# Mutating a minibinder against an aldo/keto reductase

The target is an aldo/keto reductase from Paenibacillus xerothermodurans.

Target sequence: MWTGARRWKKRCVLVDDLIRQGKVRYIGCSNFPAWMLAKSLWVSDVKNLCSFISVQPKYNLISREAEKELQPLCVDQGVGMIIYSPVEGGILTGKYDCGIPAGSRVDESNPQLLDRAAKMRLHVQRLQQPLRVLREVADELGRTRSQVSLNWLINRPAVSSAIIGATRPEQIEENVGATGWTMPPELVKKLEDAFEL

Starting binder sequence: SHHKWKVILYKDKNGEVRAEVGEPDQPLIIVIRKGIPEPQFVSEDRALEIIREVVDSGEKNVLIIIIDPDGNTEILEI

Structure prediction before any mutation:
Amino acid sequence: MWTGARRWKKRCVLVDDLIRQGKVRYIGCSNFPAWMLAKSLWVSDVKNLCSFISVQPKYNLISREAEKELQPLCVDQGVGMIIYSPVEGGILTGKYDCGIPAGSRVDESNPQLLDRAAKMRLHVQRLQQPLRVLREVADELGRTRSQVSLNWLINRPAVSSAIIGATRPEQIEENVGATGWTMPPELVKKLEDAFEL
Amino acid sequence: SHHKWKVILYKDKNGEVRAEVGEPDQPLIIVIRKGIPEPQFVSEDRALEIIREVVDSGEKNVLIIIIDPDGNTEILEI
Repeated sequence: MWTGARRWKKRCVLVDDLIRQGKVRYIGCSNFPAWMLAKSLWVSDVKNLCSFISVQPKYNLISREAEKELQPLCVDQGVGMIIYSPVEGGILTGKYDCGIPAGSRVDESNPQLLDRAAKMRLHVQRLQQPLRVLREVADELGRTRSQVSLNWLINRPAVSSAIIGATRPEQIEENVGATGWTMPPELVKKLEDAFEL
Repeated sequence: SHHKWKVILYKDKNGEVRAEVGEPDQPLIIVIRKGIPEPQFVSEDRALEIIREVVDSGEKNVLIIIIDPDGNTEILEI
């Protein structure tokens, strides 16, 4: 049974011993900026070391920063991108269409979350037109907004995988349904143009 | 943090998009080997066996990615 915040390095005597012997290297978790990845690949190449590296950036229809430098480098060097936050905290699912749900990460009724709620409201407000386009594309395809967003993401250059959370069993089936189909190129372009922020 | 399940969308060795579903409250563990494009999804016990086997055999260029139930990611390289 998994008990939360324990790190694998600390709980596994075998793994800790192998790290201490230099047989296993603990890289840790990090979002690598492109320049750090390039430096790591250059050092590996110069020293004839292993260059098998993946990166775990935030990337989705709204958060496109990875496209600027990191993704081109990953394409050039054959590095896979393992994506987190693929639906931008739920914005891309339609979850916030009718305001901020009670009990959410940005619940306005919780005083400790008021600053986050204000930032989220502004963020969603700025995205009204792109989110309408996403809804229209999803409706045209007979798919959910999550499925369209995930299908777009997994088919981006250098993207090897995407990690999605689910709180309800029906969301599992919905997320799996992002696979097994191809979005028409004209709809891909429509989405990309709408989310060119 | 509040998610009970993890769903991993990934590209298999043929470039087709597939899905893997993690068990509730269990870490999701992914083994990636150089020259084998398809990720291998394994249990914690199986991952420890693989680590021992790889180290004992001298195989290099193996990544173990551990995603805990809270979403924290750890990476081991052999």

All structures and binding outcomes here are predictions, with no experimental measurements behind them.

## 1. I66R/P69I

The starting binder is the first template, the design each step is compared with. Its strand residue I66 rests against target W8, and its loop residue P69 against target W2.

The predicted outcome of I66R/P69I is a large gain in binding, and this design becomes the template. R66 keeps the W8 contact, while I69 has no stable partner. Arginine can lie along an aromatic ring, but here it also approaches the like-charged target R11, so the contacts do not readily explain the gain.

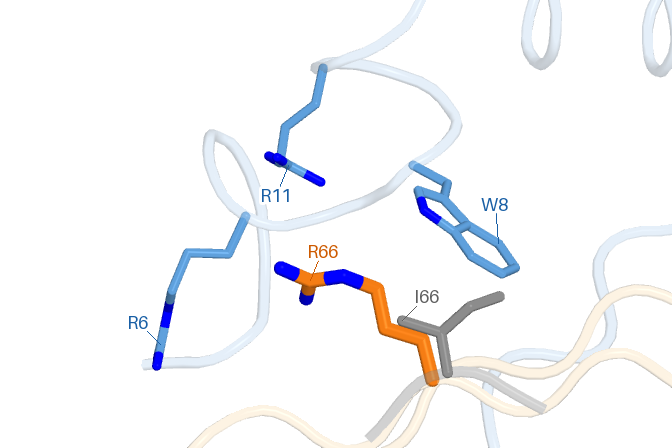
I66R beside target R6, W8 and R11, with the old side chain gray, the new one orange and target residues blue. These views use one predicted model apiece and draw its polar contacts as dashes; the text goes by what most predictions agree on, which may be fewer bonds.

## 2. A19P/I75L

Binder A19 touches target V176. Binder I75 pairs its backbone with target I27 and lies against I27 and S30.

Predicted binding after A19P/I75L is about the same, so the template stays. Both new residues keep these contacts, which suggests that modest nonpolar changes fit here.

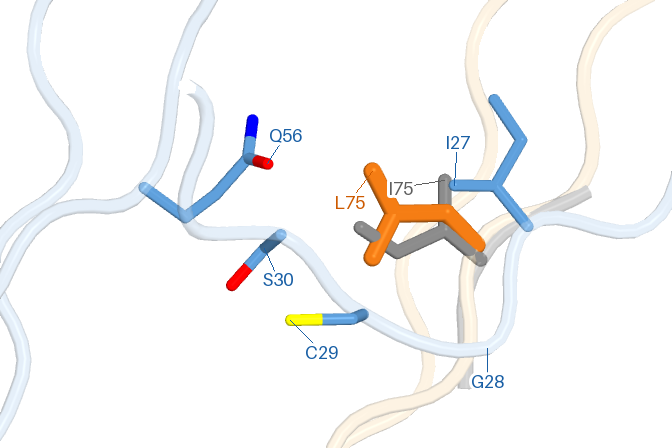
I75L with target I27, G28, C29, S30 and Q56.

## 3. L76K/E77L

In the binder's last strand, L76 sits among target W8, V15, V24 and Y26. Binder E77 makes a salt bridge and a backbone hydrogen bond with target R25.

With L76K/E77L, the binder is expected to bind less strongly, and the pair is dropped. K76 loses W8 and Y26. L77 keeps the backbone bond and reaches target C50, but cannot form the salt bridge. Either the lost charge pair or the thinner hydrophobic contact could be responsible.

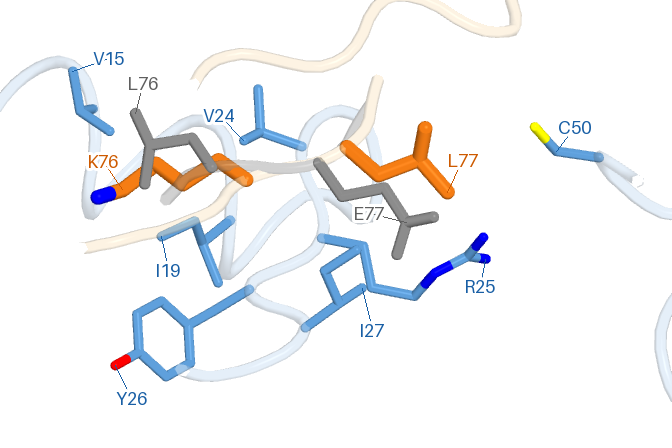
L76K/E77L with target V15, V24, R25, Y26, I27 and C50.

## 4. N72F/E77K

Binder N72 has no lasting contact with the target, while E77 pairs with target R25.

Against the template, N72F/E77K is predicted to make a poorer binder and is not kept. F72 reaches target R6, R7, C29 and S30, but K77 puts a positive charge beside R25. Both replacements of E77 remove the salt bridge and accompany a loss, suggesting that the acid matters, though neither is tested alone.

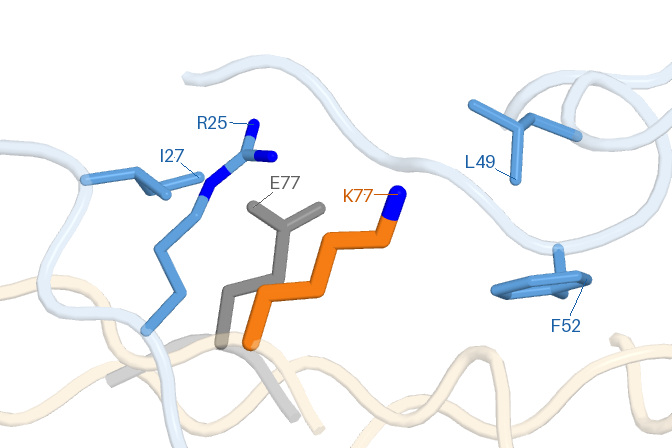
E77K with target R25, I27, L49 and F52.

## 5. E44Q/L76Q

On the binder's helix, E44 hydrogen-bonds to target W8 and forms a salt bridge with target R11. Binder L76 occupies the hydrophobic patch around target V15 and V24.

The computed binding verdict on E44Q/L76Q is that it worsens, so the template stands. Neutral Q44 only grazes R11, and Q76 keeps V24 and Y26 but loses W8 and V15. The missing salt bridge and the reduced nonpolar contact are both plausible causes.

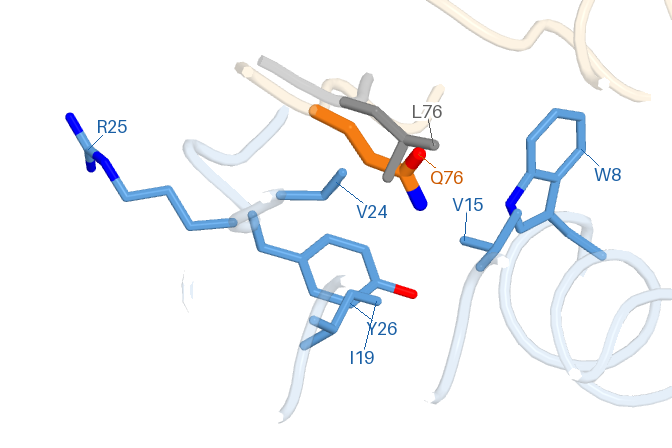
L76Q with target W8, V15, V24 and Y26.

## 6. W5F/I29V

In the binder's first strand, W5 spreads over target A166, T167, R168, P169 and I172. Binder I29 touches target W8.

The predicted outcome of W5F/I29V is a loss of binding, and the pair is discarded. V29 still meets W8, but F5 retains only A166 and I172. The smaller ring probably cannot cover the target loop as tryptophan does.

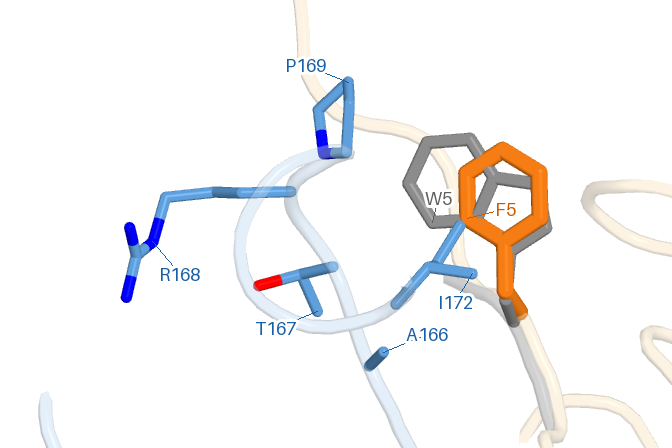
W5F with target A166, T167, R168, P169 and I172.

## 7. V7I/P37V

Binder V7 pairs its backbone with target I164 and touches I172 and N175. Binder P37 has no regular partner.

Predicted binding after V7I/P37V is stronger, making this the new template. I7 keeps I164 and I172, though not N175, and V37 reaches target S160. Nearby, binder I8 picks up target S161. Both new side chains are beta-branched, which suits strands and may help seat this edge of the binder, but their contributions cannot be separated.

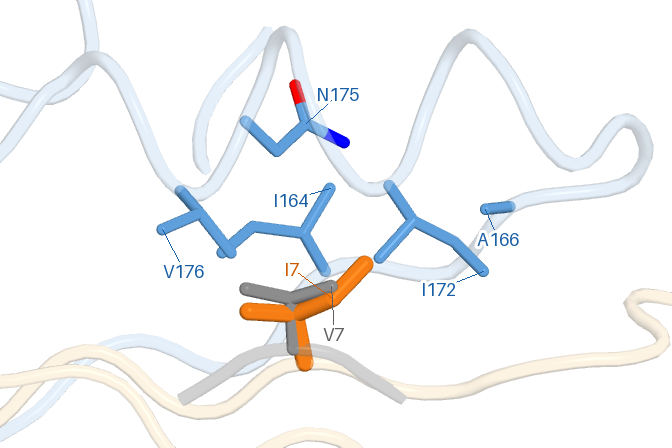
V7I with target I164, A166, I172, N175 and V176.

## 8. R66L/L76R

Binder R66 lies against target W8, and L76 now touches target V15, V24 and Y26.

With R66L/L76R, the binder is expected to bind about as strongly, so nothing is carried forward. L66 keeps W8, and R76 keeps V24 and Y26 while losing V15. Unless the mutations offset each other, position 66 does not require arginine and position 76 can accept a long charged side chain.

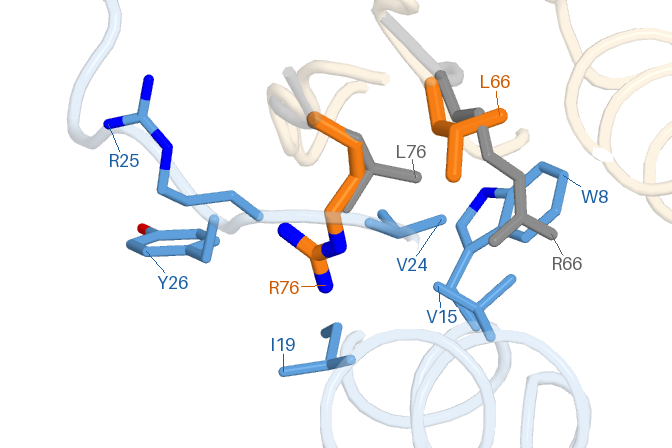
R66L/L76R with target W8, V15, V24 and Y26.

## 9. E74F/I75F

Binder E74 touches target W8 and Y26. Binder I75 touches target I27 and C29, with a backbone bond to I27.

Against the template, E74F/I75F is predicted to leave binding essentially unchanged and is set aside. F74 loses Y26, whereas F75 extends to target G28, S30 and Q56. The changes may cancel, or the added surface may contribute little.

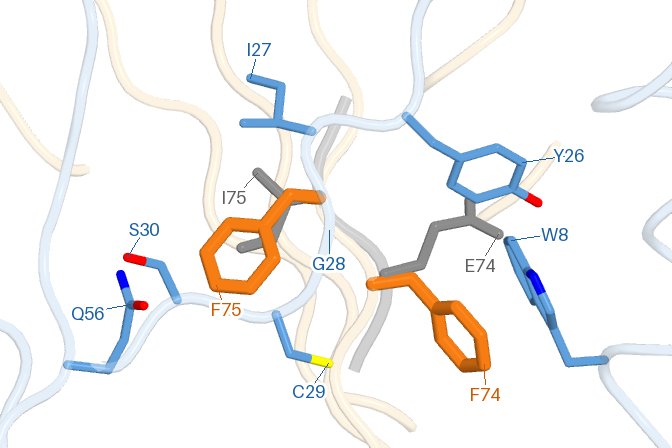
E74F/I75F with target W8, Y26, I27, G28, S30 and Q56.

## 10. K4R/L63F

Binder K4 only brushes target A166 and T167, while binder L63 rests on target I53.

The computed binding verdict on K4R/L63F is steady, and the template remains. R4 makes a backbone bond to A166, which needs no particular side chain. F63 adds target I27, but binder R66 loses W8, possibly offsetting that contact.

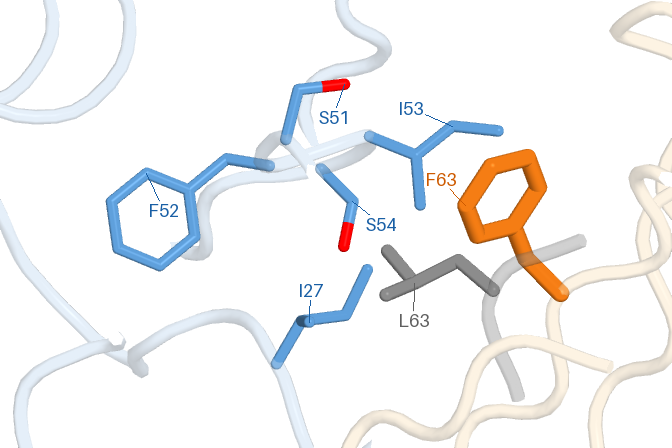
L63F with target I27, F52, I53 and S54.

## 11. I67V/I75F

Binder I67 makes only glancing contact with target W8 and I163, and I75 lies against target I27 and C29.

The predicted outcome of I67V/I75F is no real change in binding, so neither is adopted. V67 remains marginal, and F75 trades C29 for G28. Isoleucine, leucine and phenylalanine all preserve the backbone bond from position 75 to I27, which may matter more than side-chain size.

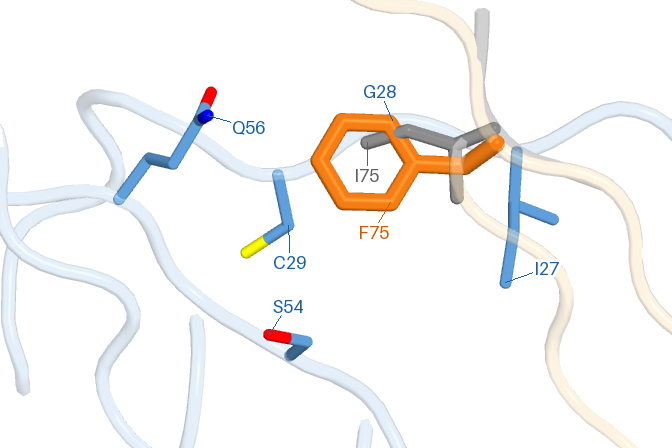
I75F with target I27, G28, C29, S54 and Q56.

## 12. I7L/V37R

Binder I7 pairs with target I164 and touches I172, while V37 meets target S160.

Predicted binding after I7L/V37R is much weaker, and the template is retained. L7 keeps the backbone bond but shifts from I172 toward I164, N175 and V176. R37 leaves S160 and just skims target G78. Binder V21 also loses I172, and I8 loses S161. As in step 7, shape at these positions appears important, though either mutation could dominate.

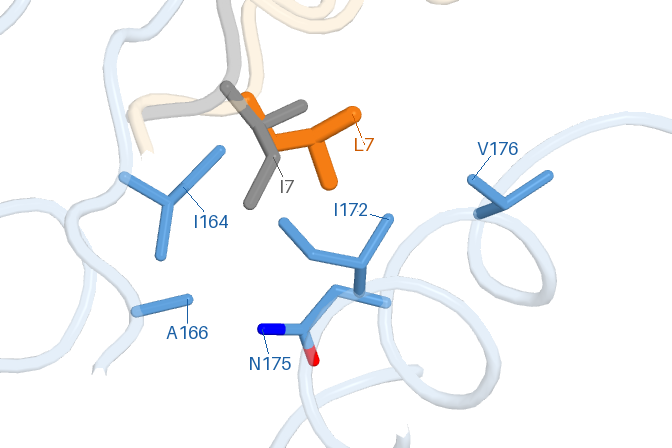
I7L with target I164, I172, N175 and V176.

## 13. L48F/I65M

Binder helix residue L48 touches target C12. Strand residue I65 hardly reaches target S54, Q56 and I82.

With L48F/I65M, the binder is expected to bind more strongly, and this design becomes the template. F48 lies against target L14 and V15, while M65 settles against Q56 and I82. Binder I32 also gains target I53, S54 and I82. The larger ring and the longer, flexible methionine probably fill space left open before, although neither is tested separately.

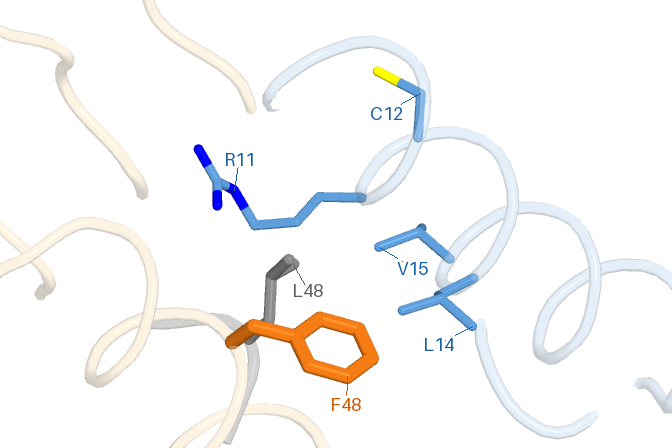
L48F with target R11, C12, L14 and V15.

## 14. L9I/A19P

Binder L9 sits against target L150, I154 and I164, pairing its backbone with A162. Binder A19 touches target V176.

Against the template, L9I/A19P is predicted to give an equivalent binder and is not kept. Both new residues reach target T179, while I9 loses I164. The hydrophobic contact seems to be rearranged without being improved.

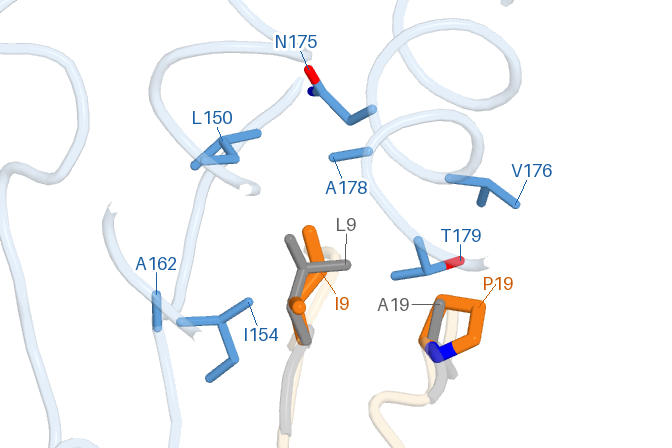
L9I/A19P with target L150, I154, A162, V176 and T179.

## 15. L9I/L76M

Binder L9 again starts against target L150, I154 and I164, and L76 against target V15, V24 and Y26.

The computed binding verdict on L9I/L76M is little change, leaving the template in place. This time I9 keeps all of leucine's partners and adds T179, while M76 loses V15. Both sites appear to tolerate similar hydrophobic side chains.

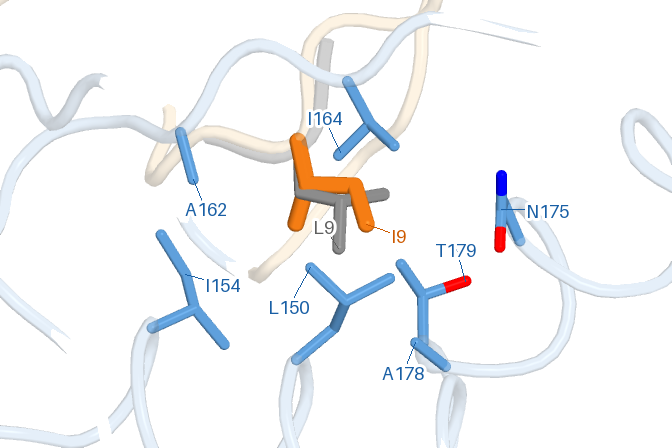
L9I with target L150, I154, A162, I164 and T179.

## What the target wants

The best design comes from step 13. It carries V7I/P37V/L48F/I65M/I66R/P69I and is predicted to bind far better than the starting binder, with a confidently modelled interface.

Final binder sequence: SHHKWKIILYKDKNGEVRAEVGEPDQPLIIVIRKGIVEPQFVSEDRAFEIIREVVDSGEKNVLIMRIDIDGNTEILEI

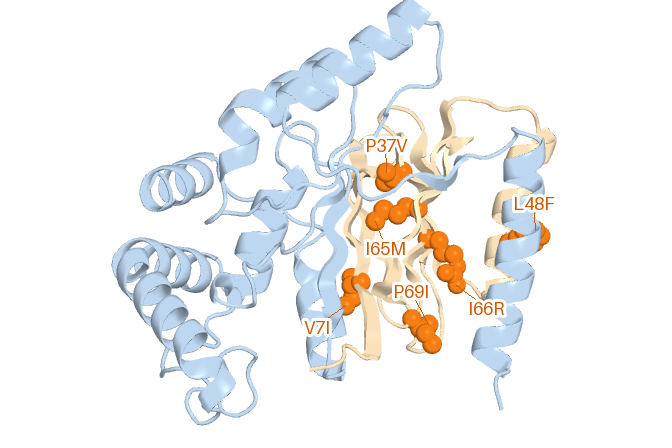
The final complex, with the target pale blue, the binder pale orange and side chains that differ from the start as orange spheres.

The predictions favor backbone pairing along two target strands: binder positions 4 to 11 with target S160 to A166, and binder positions 75 and 77 with target I27 and R25. Along the first, they favor tryptophan at binder position 5 over the target loop, isoleucine at 7 against target I172, and leucine or isoleucine at 9, with valine at 37 beside target S160. Along the second, they favor glutamate at 77 opposite target R25 and a nonpolar residue at 75. At 76, nothing tried improves on leucine, although methionine and arginine appear tolerated.

Elsewhere, the models favor phenylalanine at binder position 48 against target L14 and V15, methionine at 65 against target Q56 and I82, and arginine or leucine at 66 against target W8.

Because every mutation comes paired, the warnings are inferences. The predictions argue most strongly against I7L/V37R, and also against shrinking binder W5, removing the charge of binder E77, or introducing E44Q/L76Q. Extra bulk at binder positions 63 and 75 brings no predicted benefit, even where it reaches more of the target.